Scientist: The target is pyridoxine/pyridoxamine 5'-phosphate oxidase from Saprospiraceae.

Target sequence: MNFLLESTVLADPINQFGLWLQEAYDAGDKMANTMVLSTVDAENIPSSRIVLLKDAHQNGFTFFTNYNSNKAKSLNQNKYASLLFFWKDLERQVMVVGKVNKLSKEESAAYFDTRPRDSQLASWASNQSEVIADRDQLDASFFYYQKKFETVAHIPMPDHWGGYILVPSSIEFWQGRENRLNDRLLFTSEDGKWILNRLSP

Starting nanobody: QVQLVESGGGLVQAGGSLRLSCAASGFEVYRNAMYWYRQAPGKEREWVAAIWSIVSITEYADSVKGRFTISRDNAKNTVYLQMNSLKPEDTAVYYCYVYDGKSYWGQGTQVTVSA

The two are predicted to dock like this:
Amino acid sequence: MNFLLESTVLADPINQFGLWLQEAYDAGDKMANTMVLSTVDAENIPSSRIVLLKDAHQNGFTFFTNYNSNKAKSLNQNKYASLLFFWKDLERQVMVVGKVNKLSKEESAAYFDTRPRDSQLASWASNQSEVIADRDQLDASFFYYQKKFETVAHIPMPDHWGGYILVPSSIEFWQGRENRLNDRLLFTSEDGKWILNRLSP
Amino acid sequence: QVQLVESGGGLVQAGGSLRLSCAASGFEVYRNAMYWYRQAPGKEREWVAAIWSIVSITEYADSVKGRFTISRDNAKNTVYLQMNSLKPEDTAVYYCYVYDGKSYWGQGTQVTVSA
């Protein structure tokens, strides 16, 4: 049985998250970096959607999207968000809460460079969450950019695409156990230090 | 201050191998995504490989998949690019890159692959 104990958990919750993410991949979850991003708009209405974690490091958790999407509009109005990871076969959950900032164009462009070419073209062609006339309009836009960049080796990042970083204020690790006596360890960030507390199941 | 120093370039015949090193200082290589780029004469700089910070997932440009391997050694604070089955089109200056509040590039190391 996997236990989550104060005596064995890594002192840095980002490193602890990385350990659990790696264990999820090793257990065969090919989509272990899938997370639910929850945002709140200006009218205090929450919404959630699946996004992909791209990296986690000492500054926070990164993901990339179209800046004109509904999730991005919500983040412009309220920078607080949560990220939820669920690894069913391991009976594990991680909830990250914090403030979201845009990444610089420089950092976003480095990630954009790593995307497959067709994904780069799709980023140019798509205005995510906008109303369009039909599917043919989207296909025509993709063909336009495919032709525009046909002879270009390096496709530049479009201005409407980029990354966000969630700077965590808290990270909760949850480990399922028998009799619903689950382990819950909450890390809270205070002045650059992580304070660890156990929560009641 | 962040510094990146590449080494290991040189002249090699097609089909050969080289290992490039990127020695880092001013930050720890496991804390950030690390990238290799290259620039051939008269061409734009292009991405080659990346290694993610917390989970050692690696990604490669299509032109080098299966031939190049990025790795890191945290104890030596160094990132590597193992280049196998080299082709003349791999000829370029290879740069190590990291973003840590701003972009940092190494000075580059020349790789020349003769036919």

Colleague: All structures and outcomes here are computed predictions, not measurements.

Scientist: Numbering each chain sequentially, what does V55L do in the nanobody's CDR2? The valine touches target L21.

Colleague: The modelled interaction gets stronger, and this mutant becomes the template. Leucine reaches target G18, L21, Q22 and Y25, probably because its extra length covers more of that helix face.

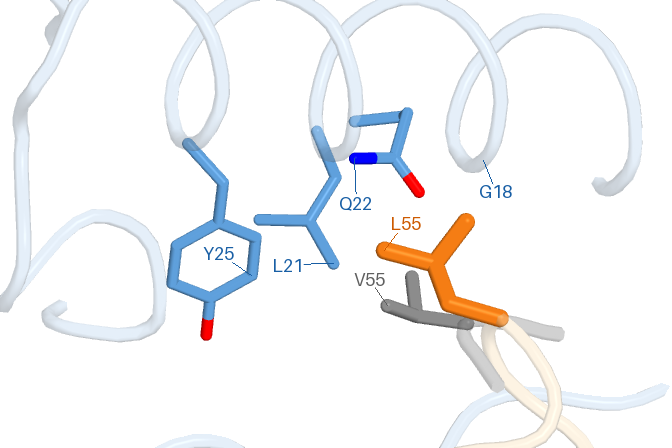
V55L beside target G18, L21, Q22 and Y25, with the old side chain gray, the new one orange and target residues blue. These views use one predicted model apiece and draw its polar contacts as dashes; the text counts only contacts that most of the models share.

Scientist: What about Y35F+Y97L? In CDR1, Y35 rests against target A110 and T114; in CDR3, Y97 meets A110.

Colleague: A large predicted loss. F35 keeps its contacts and adds target Y111, while L97 only grazes A110. Losing the ring at 97 may be costly, though neither substitution is isolated.

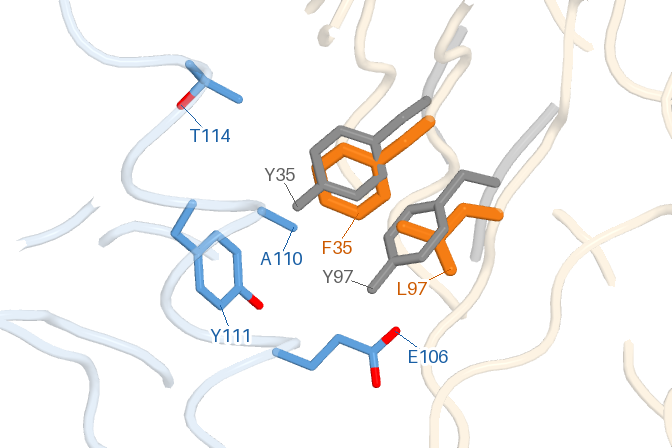
Y35F+Y97L with target E106, A110, Y111 and T114.

Scientist: And A33T+Y35H? CDR1's A33 just brushes target D55, and Y35 lies on A110 and T114.

Colleague: Predicted affinity decreases sharply. T33 hydrogen-bonds to target D55 and Y111, but H35 loses T114, and binder W52 loses Y111 and T114. The new bonds may not repay the lost packing.

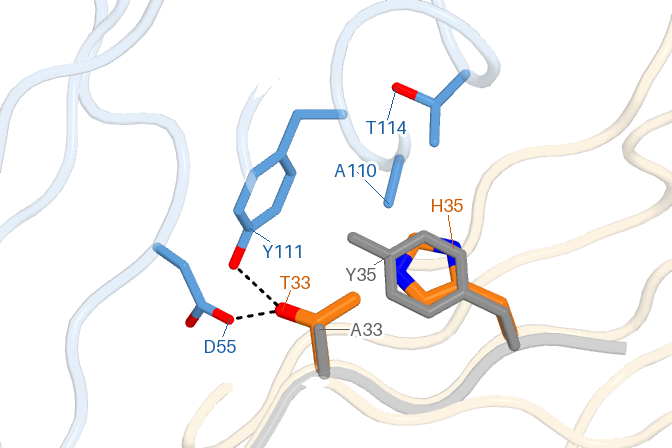
A33T+Y35H with target D55, A110, Y111 and T114.

Scientist: CDR3's Y99 hydrogen-bonds to target S104 and packs against it, E106 and E107. How does Y99R fare?

Colleague: The modelled interaction gets much weaker, with no reliable pose. Nearby glutamates might seem to invite arginine, but the tyrosine's shape apparently matters more than complementary charge.

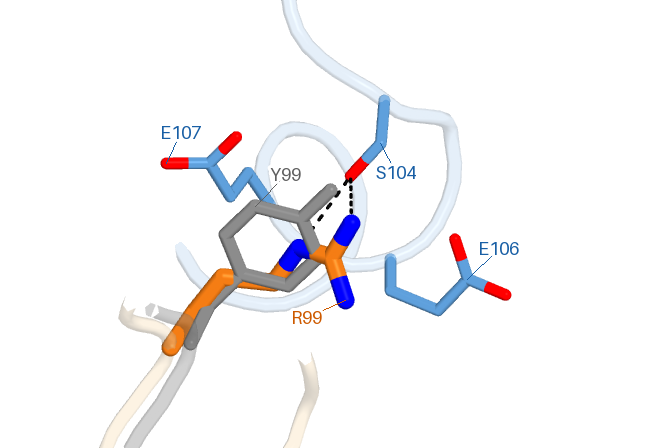
Y99R with target S104, E106 and E107.

Scientist: Y97F+Y99W changes the tyrosines on target A110 and on S104, E106 and E107. What happens?

Colleague: A predicted loss. Both rings keep their packing partners, but W99 hydrogen-bonds to target E107 instead of S104. Either that switch or the missing hydroxyl at 97 could be responsible.

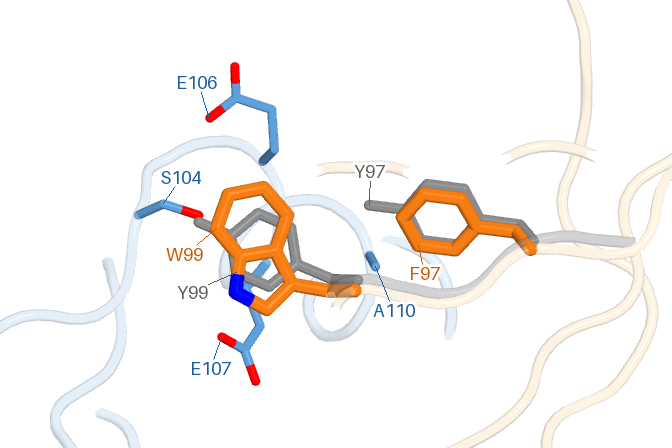
Y97F+Y99W with target S104, E106, E107 and A110.

Scientist: Then R31H+L55S+Y99K? CDR1's R31 touches target Q58, L55 covers the helix around L21, and Y99 sits by S104.

Colleague: Predicted affinity decreases steeply, and no dependable pose emerges. Serine is probably too small for the helix patch and lysine lacks tyrosine's ring, but the three effects can't be separated.

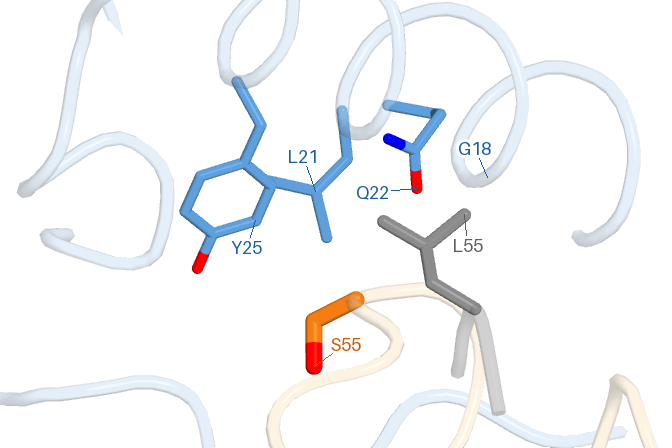
The L55S substitution with target G18, L21, Q22 and Y25.

Scientist: What if Y99Q alone replaces the tyrosine on target S104, E106 and E107?

Colleague: The predicted loss is large. Glutamine still hydrogen-bonds to target S104 but packs only against E107. The bond alone seems insufficient without a broad ring.

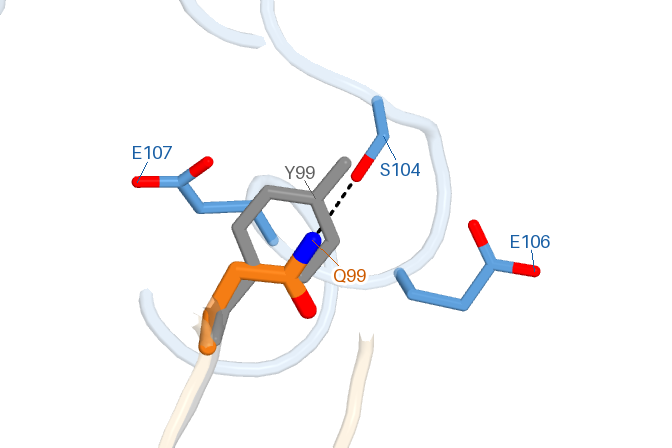
Y99Q with target S104, E106 and E107.

Scientist: How about S53H+L55V? In CDR2, S53 touches target H57 and bonds to D55 through its own backbone; L55 spans the helix face.

Colleague: The modelled interaction gets far weaker. H53 keeps serine's contacts, while V55 holds only target Q22. That fits the earlier preference for leucine, though histidine's bulk may also contribute.

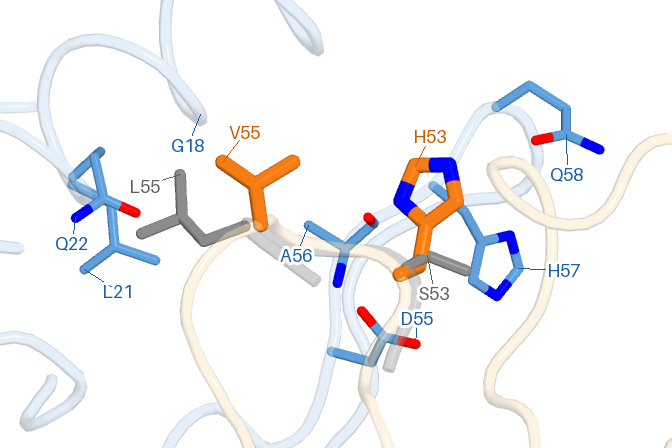
S53H+L55V with target G18, L21, Q22, D55, A56, H57 and Q58.

Scientist: And Y35K, at the ring resting on target A110 and T114?

Colleague: A heavy predicted loss, without a trustworthy pose. A flexible, charged chain probably makes a poor cover for that small, uncharged patch.

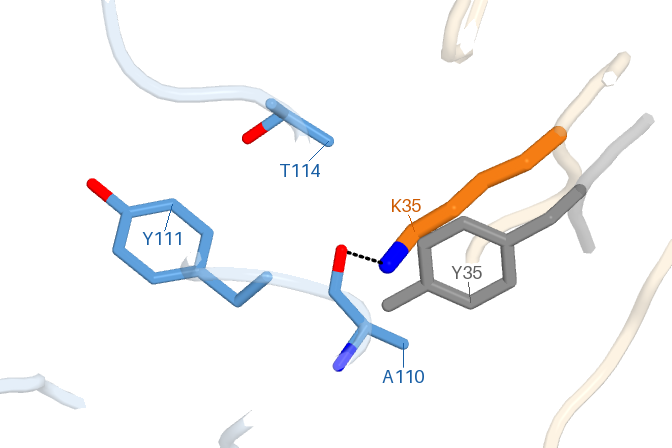
Y35K with target A110, Y111 and T114.

Scientist: What does S53T do, where serine meets target D55 and H57?

Colleague: Predicted affinity is essentially unchanged, so the template stays. Threonine keeps both contacts and adds a hydrogen bond to target D55, which apparently brings little net benefit.

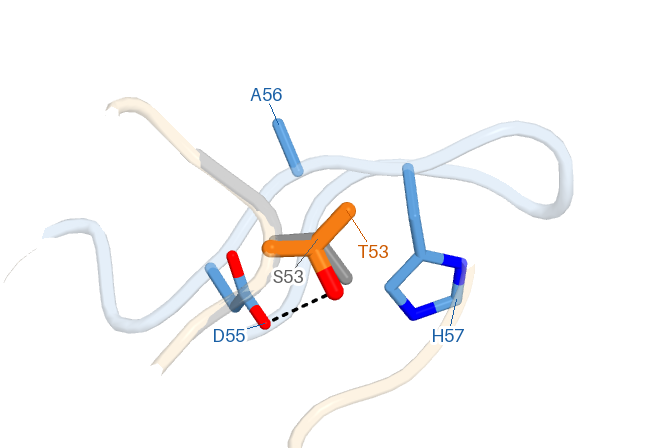
S53T with target D55, A56 and H57.

Scientist: Consider R31N+S53V+S56G. R31 touches target Q58, S53 meets D55 and H57, and CDR2's S56 has no lasting contact.

Colleague: The modelled interaction holds about level, and none is kept. N31 skims target H57 and Q58, G56 stays uninvolved, and V53 retains the backbone bond to D55. The hydroxyl at 53 looks dispensable.

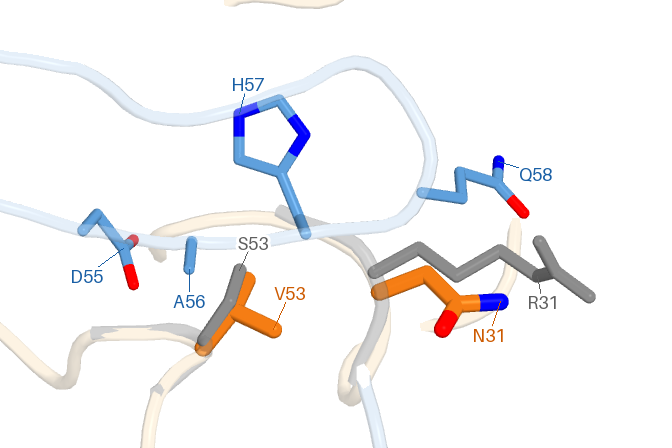
R31N and S53V with target D55, A56, H57 and Q58.

Scientist: What about Y35F+W52F? Y35 covers target A110 and T114, while CDR2's W52 touches K54, D55, Y111 and T114.

Colleague: A predicted gain, making this the template. F35 keeps its partners, F52 gives up only target T114, and binder A33 now meets target Y111. The smaller ring at 52 may fit more comfortably, though the credit could be shared. Since F35 is tolerated here, Y97L looks the likelier cause of the earlier pair's loss.

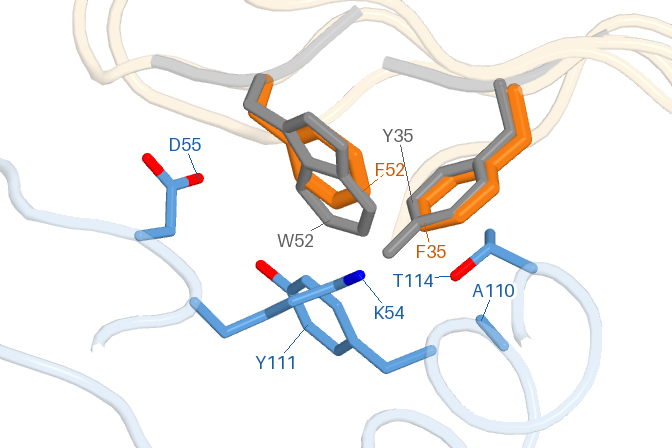
Y35F+W52F with target K54, D55, A110, Y111 and T114.

Scientist: And R31N+F35Y+I57R? R31 touches target Q58, F35 lies on A110 and T114, and CDR2's I57 has no consistent partner.

Colleague: Predicted affinity increases, and all three enter the template. N31 hydrogen-bonds to the backbone of target Q58, and R57 to that of K54, while Y35 packs as phenylalanine did. Both new side chains can donate to exposed carbonyls, which may explain the result, but neither is tested alone.

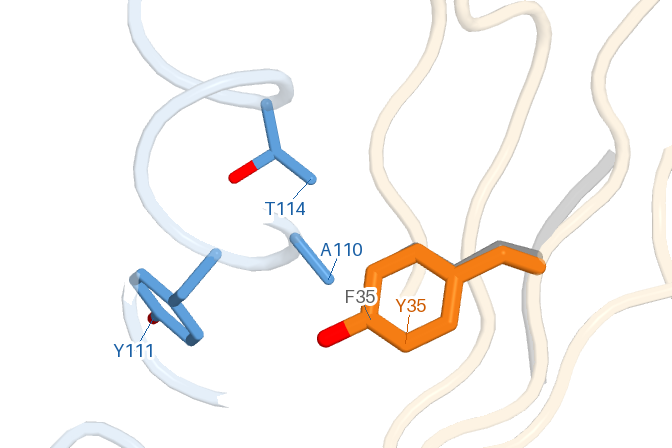
The F35Y substitution with target A110, Y111 and T114.

Scientist: How does N31R+F52W+K102R compare? N31 bonds to target Q58, F52 touches D55 and Y111, and CDR3's K102 makes no regular contact.

Colleague: The modelled interaction gets weaker, so the template stands. R31 loses the backbone bond, and R102 hardly reaches target E106. W52 adds target K54 and T114, and binder E59 forms a salt bridge with K54. Those additions don't explain a loss; the missing bond or tryptophan's bulk might.

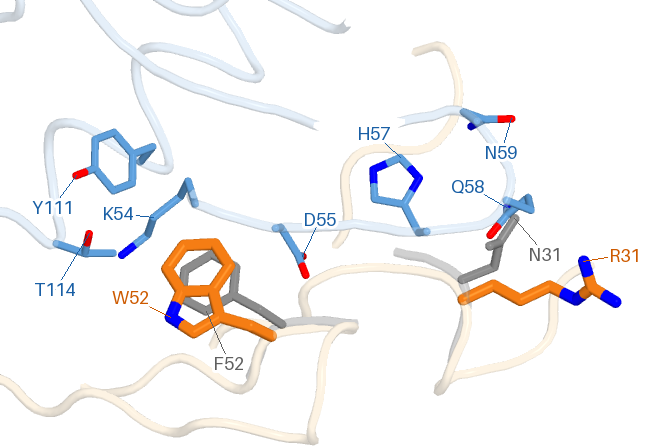
N31R and F52W with target K54, D55, H57, Q58, N59, Y111 and T114.

Scientist: What about Y30S+A33P+S56G? CDR1's Y30 and CDR2's S56 have no stable contacts, and A33 grazes target D55.

Colleague: Predicted affinity stays about the same, and the template is retained. P33 settles against target Y111, while S30 and G56 remain unengaged, which probably explains their tolerance.

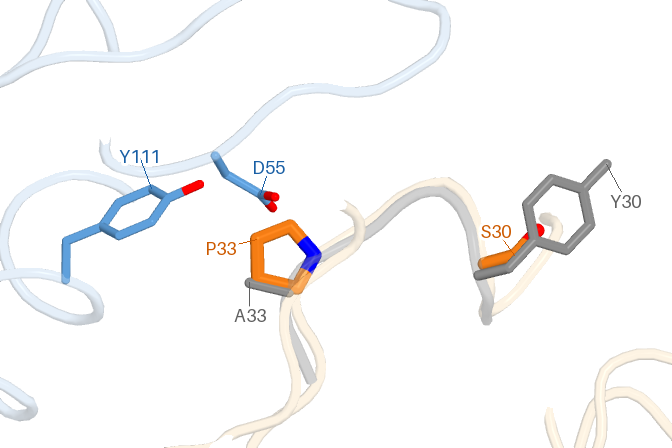
Y30S and A33P with target D55 and Y111.

Scientist: Which design comes out best overall?

Colleague: The one carrying R31N+W52F+V55L+I57R, with a confidently modelled interface and a large predicted gain over the start.

Its sequence: QVQLVESGGGLVQAGGSLRLSCAASGFEVYNNAMYWYRQAPGKEREWVAAIFSILSRTEYADSVKGRFTISRDNAKNTVYLQMNSLKPEDTAVYYCYVYDGKSYWGQGTQVTVSA

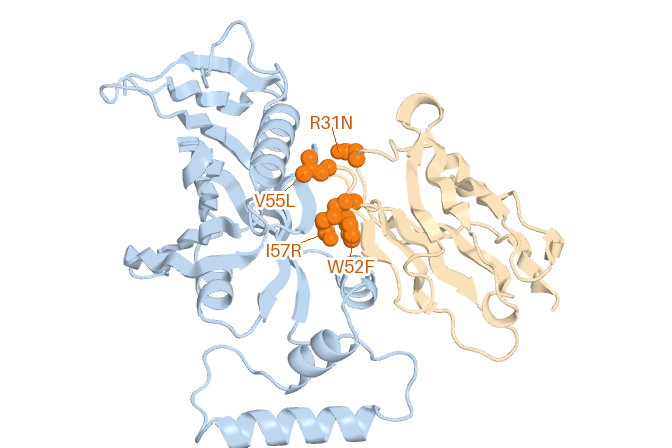
The final complex, with the target pale blue, the binder pale orange and side chains that differ from the start as orange spheres.

Scientist: So what does this target want from a binder?

Colleague: The predictions favor aromatic cover along the target helix from E106 to T114: tyrosine or phenylalanine at binder 35, and tyrosines at 97 and 99, with Y99 also bonding to target S104. Framework Y37 and W47 contact target D113, though neither is varied.

On the target helix around L21, they favor leucine at binder 55, beside I54. Along the target's K54 to Q58 stretch, the best combination has phenylalanine at binder 52, a small residue at 53 whose backbone bonds to target D55, and donors N31 and R57 reaching the target backbone. Support for 31, 52, 57 and 97 comes only from combined substitutions.

The predictions argue against shortening L55, putting lysine at 35, or trading Y99 for a flexible polar or charged chain, even beside the target's glutamates.